# Side-chain edits in a nanobody directed at a DUF5067 protein

An isoleucine on a strand of the target lay beneath a cluster of aromatic side chains from the starting binder's CDR3 loop. The target was the DUF5067 domain-containing protein of *Muribacter muris*, possibly a single domain of it, and the binder was a nanobody. Every structure and every judgement of binding described here came from computation rather than experiment.

Target sequence: MKLLKHIAAISLLVAFGAGNAYAETNTKKAENNKAVAAKKSTKSDQALKQFNKAFGIRLVGRSMTKDEAGNPVFVATYELENKSKQRIKAVHWIGGYSHNQQILFAQDFPLNFDPALKAKSKITVNINLPFDKIPEQARAVIADPNAEISVVNGAKRLEFSSKKVIEIK

Starting nanobody: QVQLVESGGGLVQPGGSLRLSCVDSRSIFSLILLNWYRQAPGKERELVAALFNGGKINYADSVKGRFTISRDNAKNTVYLQMRDLKPEDTAVYYCNLFDFRGREYSPWGQGTQVTVSS

The predicted pose of the binder on its target:
């Protein structure tokens, strides 16, 4: 009952903002002199920080439905947020769906916004995944409405209307 | 295929510190979820720390404030800095990763033994 009610509302188990300390390099006794260098991330880490500053991705629900032929379809409901001052034309992320702290499968989500997603705005989207595209080993868990499923979202690409692109390699 | 090798374990007294290392032989650290697990004798393997793509970190409640996960991409190395070690931290420690592009976990390595005893 509780899980079914929260599928329609906001139900989130994503490790955003867990721990307040981003990892630093291994040099401890020279850290005053290397503090600036130790705070510099790799190019990929910097891109990911920029992505997360600009865009929010939150799984807010999941359900099962059927297509017109009666085949089962997994539905992931996401709240997407443009946190930036620019319009966003496209986003691409990978959702890793986990149960008991293990990712069961991962799925690409490339989305284009038409019209572009306005600055400082939110949208809720339903994303359908045919059940036969889910790996066989994960199907029983995904089909169980009582299974605790969480998502880890891996940012891949964000494109602004200005043609600026943030891409995580 | 990713090959991860753990090191840095040892015998320490309660209250001591160790830094574990996990080295990736293939030099791939983009779009991954990095994990440290541990397994005490007779217990199931449990997650200790996870470093998500984007620098977000999750710790098991039993280690919060004492353990710090980090990475150095130039050295292809993930670290677990352990401080204020307790006898209940005694276990074999393993690292692995989930590669979002390949959509799979790395195979388990041999692990590194941490023993906390007086």
């Amino acid at each position: 009952m509780k899980l079914l009610k929260h599928i329609a509302a906001i139900s989130l188990l994503v490790a955003f903002g867990a721990g307040n300390a981003y990892a630093e390099t291994n040099t401890k006794k020279a850290e005053n002199n290397k503090a600036v260098a130790a705070k510099k991330s790799t190019k990929s880490d910097q891109a990911l920080k920029q992505f997360n500053k600009a865009f929010g991705i939150r799984l807010v629900g999941r359900s099962m439905t059927k297509d017109e032929a009666g085949n089962p379809v997994f539905v992931a409901t996401y709240e997407l947020e443009n946190k930036s001052k620019q319009r966003i034309k496209a986003v691409h992320w990978i959702g890793g769906y986990s149960h008991n702290q293990q990712i069961l499968f991962a799925q690409d989500f490339p989305l284009n916004f038409d019209p572009a997603l306005k600055a400082k705005s939110k949208i809720t989207v339903n994303i359908n995944l045919p059940f036969d595209k889910i790996p066989e080993q994960a199907r029983a868990v995904i089909a169980d409405p009582n299974a605790e499923i969480s998502v880890v979202n891996g940012a891949k690409r964000l494109e602004f209307s200005s043609k600026k692109v943030i891409e995580i390699k | 295929q990713v090959q991860l090798v753990e090191s840095g374990g040892g015998l320490v007294q309660p209250g001591g510190s160790l830094r574990l290392s996990c080295v990736d032989s293939r030099s791939i650290f983009s779009l991954i979820l990095l994990n440290w697990y541990r397994q005490a004798p007779g217990k199931e393997r449990e997650l200790v720390a996870a470093l998500f793509n984007g620098g977000k970190i999750n710790y098991a409640d039993s280690v919060k404030g004492r353990f710090t996960i980090s990475r150095d991409n130039a050295k292809n190395t993930v670290y677990l800095q352990m401080r204020d070690l307790k006898p209940e931290d005694t276990a074999v420690y393993y690292c692995n990763l989930f590669d979002f592009r390949g959509r799979e976990y790395s195979p388990w390595g041999q692990g590194t033994q941490v023993t906390v005893s007086s």

Residues were numbered sequentially along each chain, not by an antibody scheme. Each design was made from, and compared with, the best one so far, called the template.

## 1. Tyrosine 105 to asparagine

The binder's Tyr105, in CDR3, packed against target Gln102 and Ile103 and hydrogen-bonded to the Ile103 backbone. With asparagine there, the predicted affinity of the binder for the target fell. No reliable pose emerged. A small amide probably could not replace the ring's broad contact with the strand.

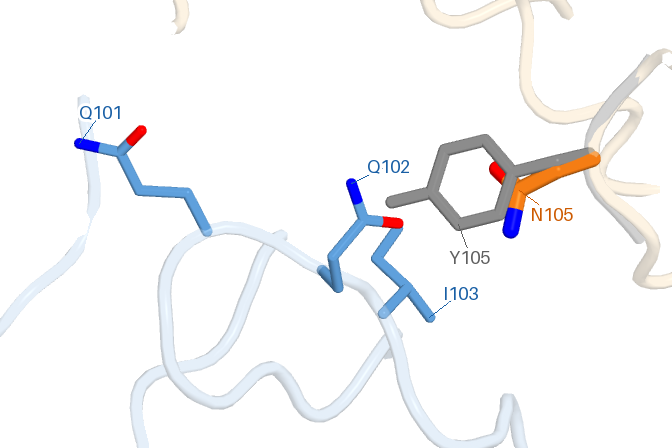
Tyrosine 105 to asparagine, overlaid on the template's pose near target Gln102 and Ile103, with the old side chain gray, the new one orange and target residues blue. Only one of the repeated predictions is pictured each time, with dashes for its possible hydrogen bonds; the text goes by what most predictions agree on, which may be fewer bonds.

## 2. Asparagine 53 to phenylalanine, glycine 54 to leucine and phenylalanine 100 to tyrosine

In CDR2, Asn53 rested on the target's helical Leu48, while Gly54 grazed target Leu48 and Asn52. In CDR3, Phe100 lay on target Ile94, Ile103 and Val152. The binder bearing these edits was predicted to engage the target less tightly than the template. Its placement was uncertain. Added bulk in CDR2 or a hydroxyl on a nonpolar patch could have been responsible.

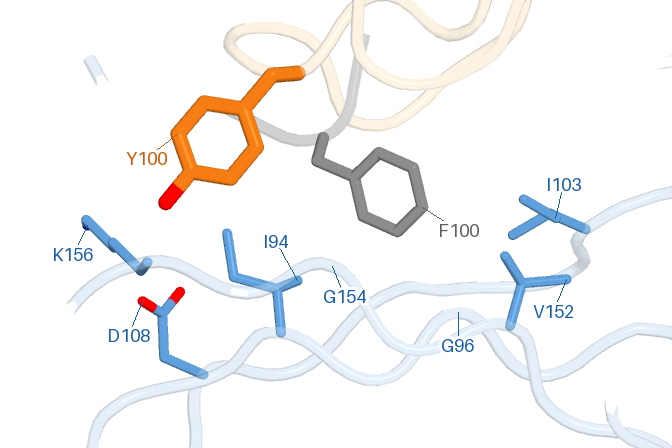
Phenylalanine 100 to tyrosine, overlaid on the template's pose near target Ile94, Ile103 and Val152.

## 3. Phenylalanine 29 to tyrosine, glycine 54 to aspartate and arginine 103 to lysine

Phe29, in CDR1, had no consistent contact, and Gly54 only skimmed the target helix. Arg103, in CDR3, packed on target Ala106 and formed a salt bridge with target Asp108. The computed effect on engagement was an improvement, and all three edits entered the template.

In a shifted pose, Lys103 kept both interactions and also reached target Gln107. Tyr29 brushed target Lys169, Asp54 brushed target Asn52, and the binder's Asn53 gained a hydrogen bond to the backbone of target Asn153. Lysine preserved the charge that complemented Asp108, but no single edit could be credited.

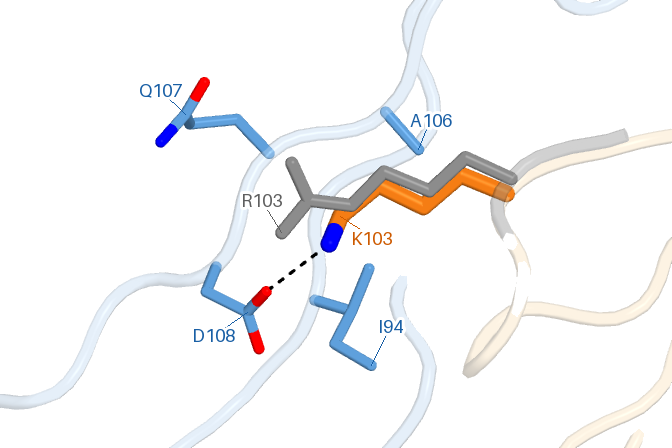
Arginine 103 to lysine, with target Ala106, Gln107 and Asp108.

## 4. Phenylalanine 52 to leucine

The CDR2 residue Phe52 sat against target Val152. With leucine, the modelled affinity rose, and the edit was carried forward.

Leu52 still touched Val152, but the pose shifted. The binder's Asp54 now packed on target Leu48 and its Arg101 hydrogen-bonded to the backbone of target Ile168, while Asn53 lost its new hydrogen bond. The smaller hydrophobic side chain may have let the surrounding loops settle more favorably.

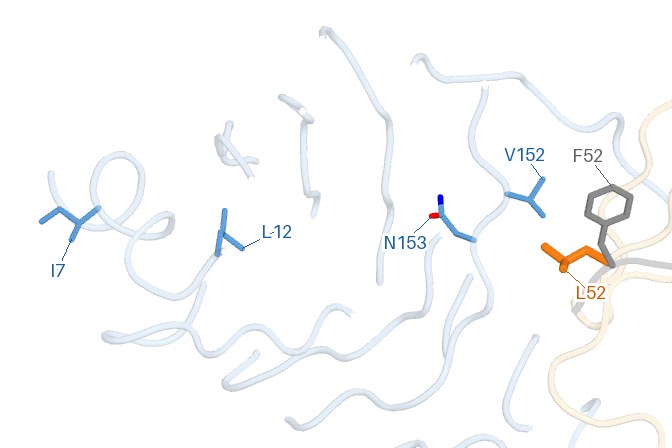
Phenylalanine 52 to leucine, with target Val152 and Asn153.

## 5. Asparagine 53 to leucine

The binder's Asn53 lay against target Leu48. The design bearing leucine was expected to hold the target less tightly than the template. It adopted a different pose, with Leu53 on target Val152. A hydrophobic side chain here may have drawn CDR2 toward the strands at a cost to the overall fit.

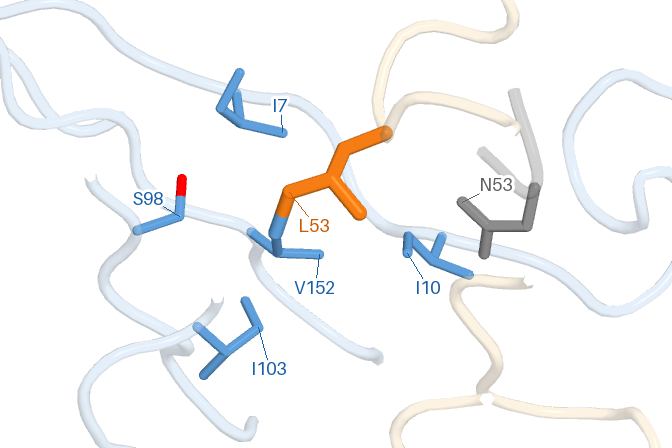
Asparagine 53 to leucine, with the template overlaid on the new pose near target Ile103 and Val152.

## 6. Tyrosine 105 to glutamate

Tyr105 still covered target Gln102 and Ile103 and bonded to the latter's backbone. The predicted effect of glutamate was a large reduction in engagement. No dependable pose was found. As with asparagine, the ring was gone, and a charge beside the nonpolar Ile103 probably added to the cost.

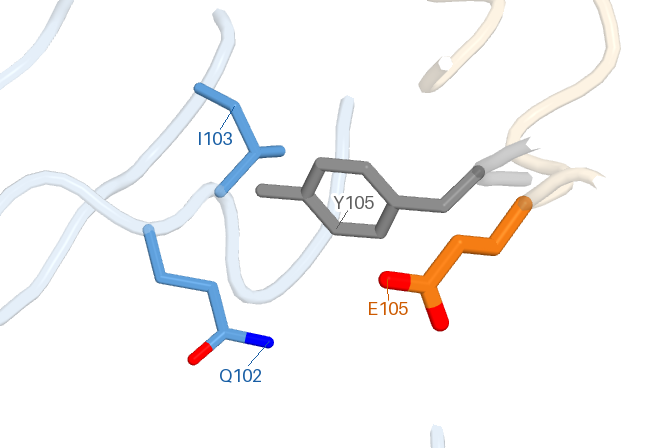
Tyrosine 105 to glutamate, with target Gln102 and Ile103.

## 7. Serine 30 to alanine, aspartate 54 to threonine and phenylalanine 100 to valine

Ser30, in CDR1, hydrogen-bonded to the backbone of target Lys169. Asp54 packed on target Leu48, and Phe100 now covered target Ile94, Val152 and Gly154. With these edits, the computed affinity fell sharply. The binder could not be placed with confidence. Removing a hydroxyl and shrinking a large hydrophobic side chain were both plausible causes, inseparable from the edit at position 54.

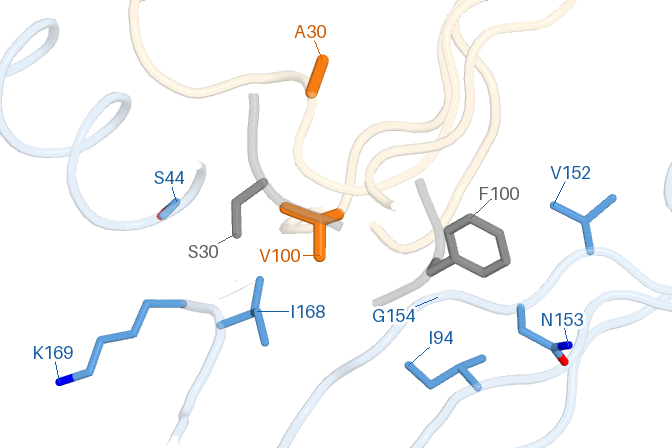
Phenylalanine 100 to valine and serine 30 to alanine, overlaid on the template's pose near target Ile94, Val152 and Lys169.

## 8. Isoleucine 57 to leucine, phenylalanine 100 to tyrosine and tyrosine 105 to valine

Ile57, in CDR2, made only glancing contact with target Tyr22 through Thr25, whereas Phe100 and Tyr105 lay on the strands around target Val152 and Ile103, respectively. The binder bearing these edits was predicted to engage far less tightly than the template. It had no convincing pose. The earlier edits at position 105 made the loss of that ring a likely contributor, though Tyr100 may also have mattered.

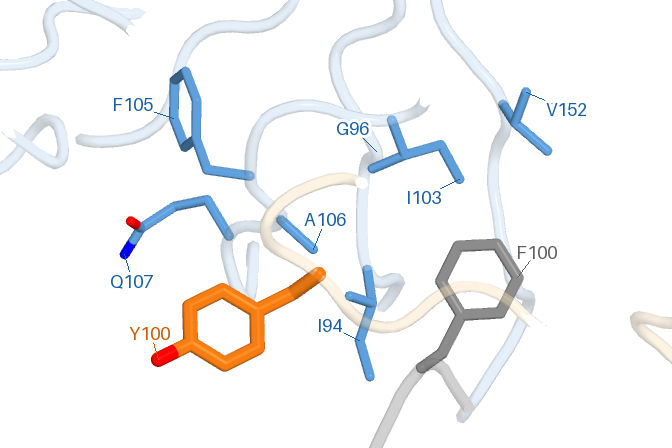
Phenylalanine 100 to tyrosine, overlaid on the template's pose near target Ile94, Ile103 and Val152.

## 9. Phenylalanine 100 to methionine

Phe100 spanned target Ile94, Val152 and Gly154. The modelled effect of methionine was reduced engagement. The pose changed, and Met100 retained only Ile94. Hydrophobicity alone seemed insufficient, perhaps because a flexible chain could not cover neighboring strands as a flat ring did.

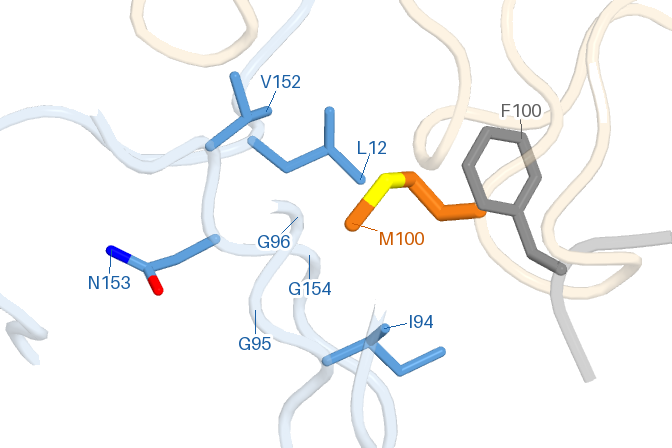
Phenylalanine 100 to methionine, with target Ile94, Val152 and Gly154.

## 10. Isoleucine 57 to leucine

Ile57 lay at the interface margin, skimming target Tyr22 through Thr25. With leucine, the predicted affinity stayed about where it was, and the template was retained. The pose shifted and Leu57 made no lasting contact. This position apparently contributed little, which suggested that the CDR3 edits had caused the loss in design 8.

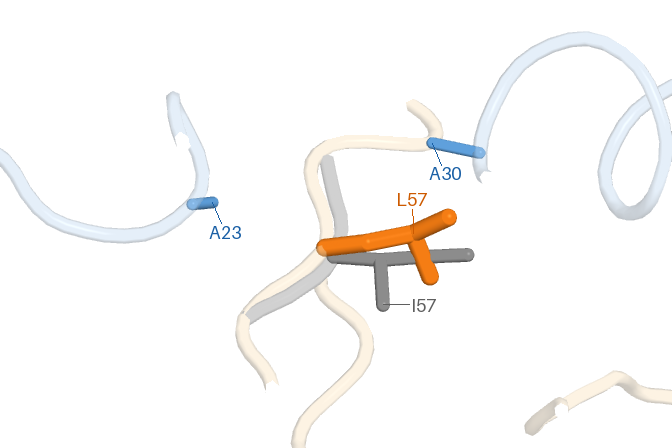
Isoleucine 57 to leucine, with the template overlaid on the new pose near target Ala23 and Ala30.

## 11. Phenylalanine 98 to threonine

The CDR3 residue Phe98 packed on target Ile103 and Ala106. The binder bearing threonine was computed to engage far less tightly than the template. No trustworthy pose resulted. A short, polar side chain probably left this nonpolar surface uncovered.

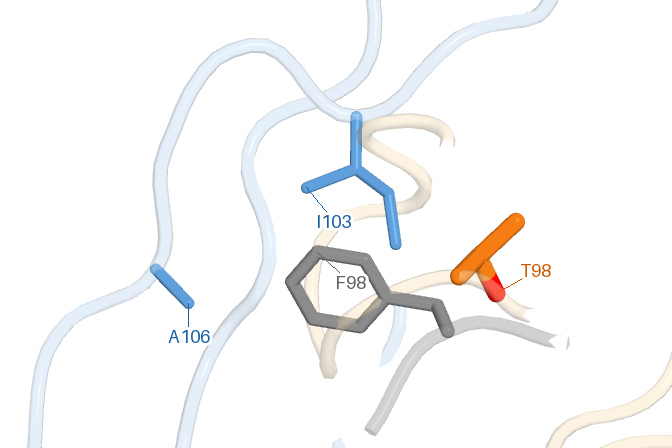
Phenylalanine 98 to threonine, overlaid on the template's pose near target Ile103 and Ala106.

## 12. Asparagine 53 to leucine, aspartate 54 to proline and arginine 101 to glutamine

The binder's Asn53 and Asp54 both touched target Leu48. Arg101, in CDR3, bonded to the backbone of target Ile168 but lay near the like charge of target Lys156. The predicted effect on engagement was a large reduction. The pose was unresolved, and any relief of charge repulsion was apparently outweighed. Leu53 had already been unfavorable alone, and proline may have distorted CDR2.

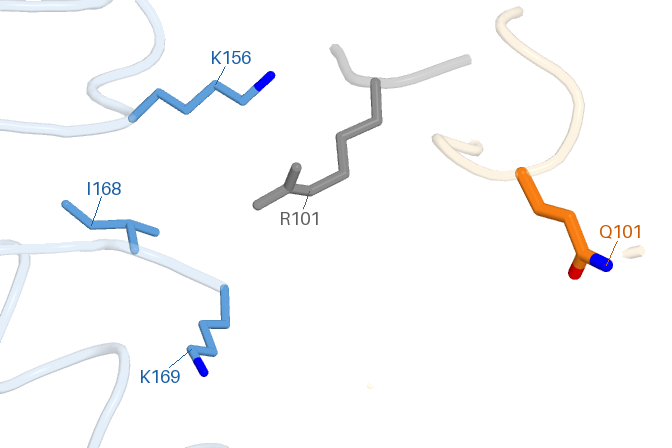
Arginine 101 to glutamine, overlaid on the template's pose near target Lys156, Ile168 and Lys169.

## 13. Phenylalanine 98 to tryptophan

Phe98 rested on target Ile103 and Ala106. With tryptophan, the expected affinity fell.

Trp98 kept both contacts, but the binder shifted. Its Ser30 gained a hydrogen bond to the backbone of target Ser44, and Phe100 reached target Asn153. However, binder Leu31, Leu52 and Asp54 lost their packing on target Lys156, Val152 and Leu48, respectively. The larger ring may have displaced the other loops. Together with the threonine result, this suggested a close fit for phenylalanine.

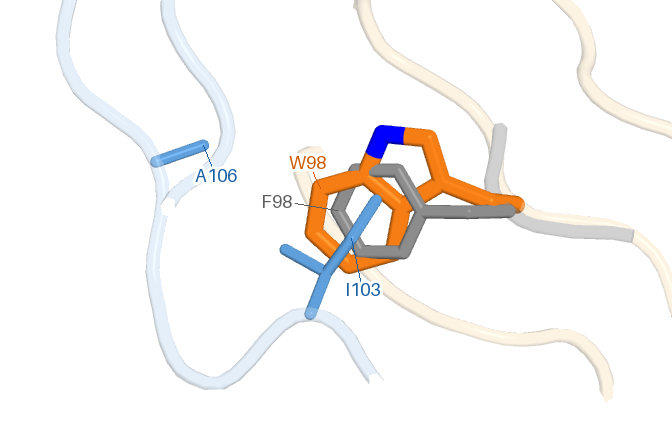
Phenylalanine 98 to tryptophan, with target Ile103 and Ala106.

## 14. Leucine 33 to isoleucine

Leu33, in CDR1, made only faint contact with target Ile103. The binder bearing isoleucine was predicted to engage far more tightly, and it became the template.

In a different pose, Ile33 packed on target Val152. The binder's Ser30 hydrogen-bonded to target Ser44, and Asn53 again bonded to the backbone of target Asn153. Branching nearer the backbone may have suited the hydrophobic patch, although the benefit could have come from the wider rearrangement.

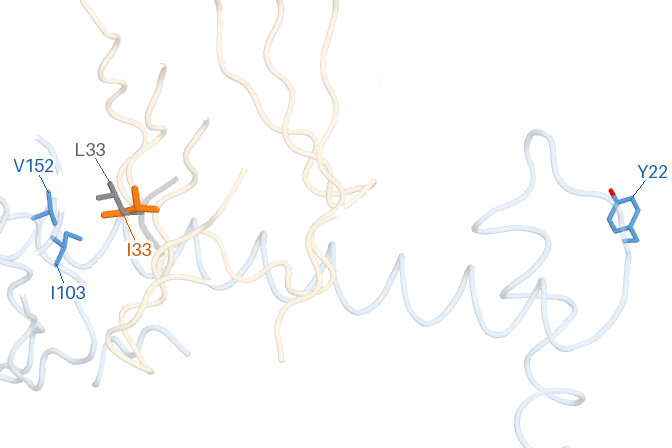
Leucine 33 to isoleucine, with target Tyr22, Ile103 and Val152.

## 15. Tyrosine 105 to glycine

In the new template, Tyr105 kept its packing on target Gln102 and Ile103 and its hydrogen bond to the Ile103 backbone. The computed effect of glycine was a steep reduction in engagement. No credible pose remained. Glycine offered no side chain for packing and may have loosened the loop, again implying a need for the ring.

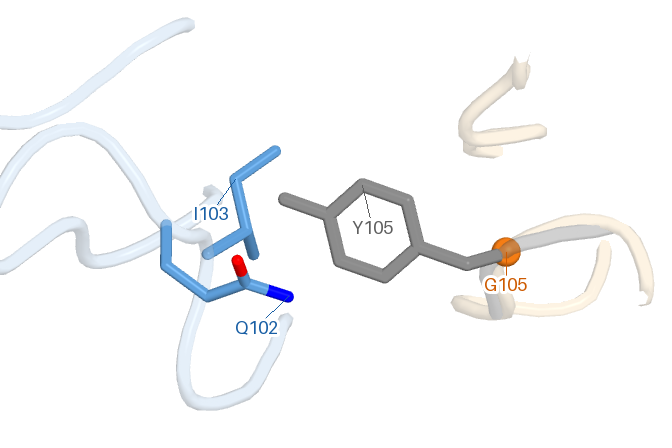
Tyrosine 105 to glycine, overlaid on the template's pose near target Gln102 and Ile103.

## 16. Glycine 102 to arginine

The binder's Gly102, in CDR3, had no persistent target contact. With arginine, the predicted affinity was essentially unchanged, and the edit was not kept. The pose shifted, Arg102 just brushed target Ala21, and binder Leu31 lost its packing on target Lys169. The long side chain seemed to find room but no useful partner.

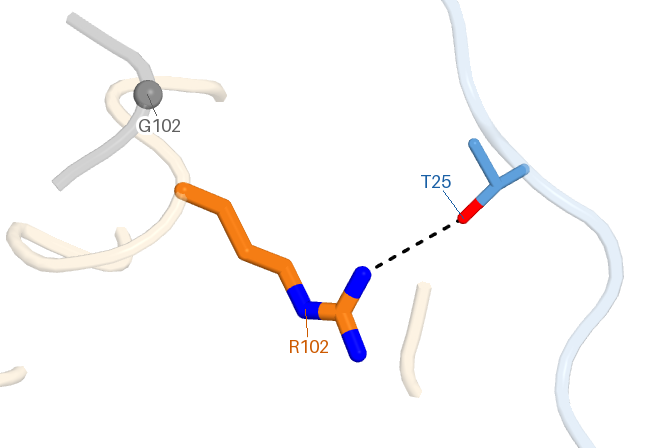
Glycine 102 to arginine, with target Thr25.

## The resulting design and what the target favored

Design 14 was the best overall, carrying Tyr29, Ile33, Leu52, Asp54 and Lys103. It was predicted to bind far better than the starting nanobody, although its modelled interface was only moderately certain.

Final nanobody: QVQLVESGGGLVQPGGSLRLSCVDSRSIYSLIILNWYRQAPGKERELVAALLNDGKINYADSVKGRFTISRDNAKNTVYLQMRDLKPEDTAVYYCNLFDFRGKEYSPWGQGTQVTVSS

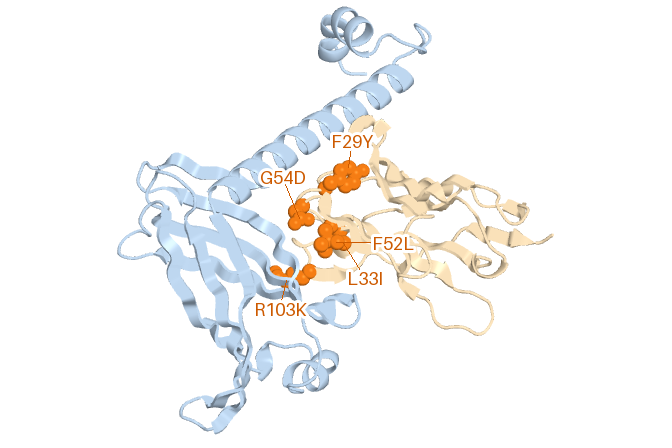
The final complex, with the target pale blue, the binder pale orange and the side chains that differ from the start as orange spheres.

The predictions favored aromatic CDR3 side chains on the target's strands. These were Phe98 on target Ile103 and Ala106, Phe100 across target Ile94 and Val152 to Gly154, and Tyr105 along target Gln102 and Ile103. Moderate-sized aliphatic residues suited the neighboring binder positions, with isoleucine at 33 against target Val152 and leucine at 52.

Polar contacts bordered this core. The binder's Lys103 paired with target Asp108 and its framework Arg71 with target Asp45, while Ser30 and Asn53 hydrogen-bonded to target Ser44 and Asn153. Binder Ile28 and Leu31 packed at the target's C-terminus, and framework Leu47 on target Gln101. Of these supporting positions, only 53 was edited alone, so the importance of the others remained less certain.

The predictions argued against replacing the CDR3 rings with smaller, flexible or charged side chains, enlarging position 98 to tryptophan, or making position 53 hydrophobic. The peripheral binder positions 57 and 102 tolerated the edits tried but offered no predicted gain.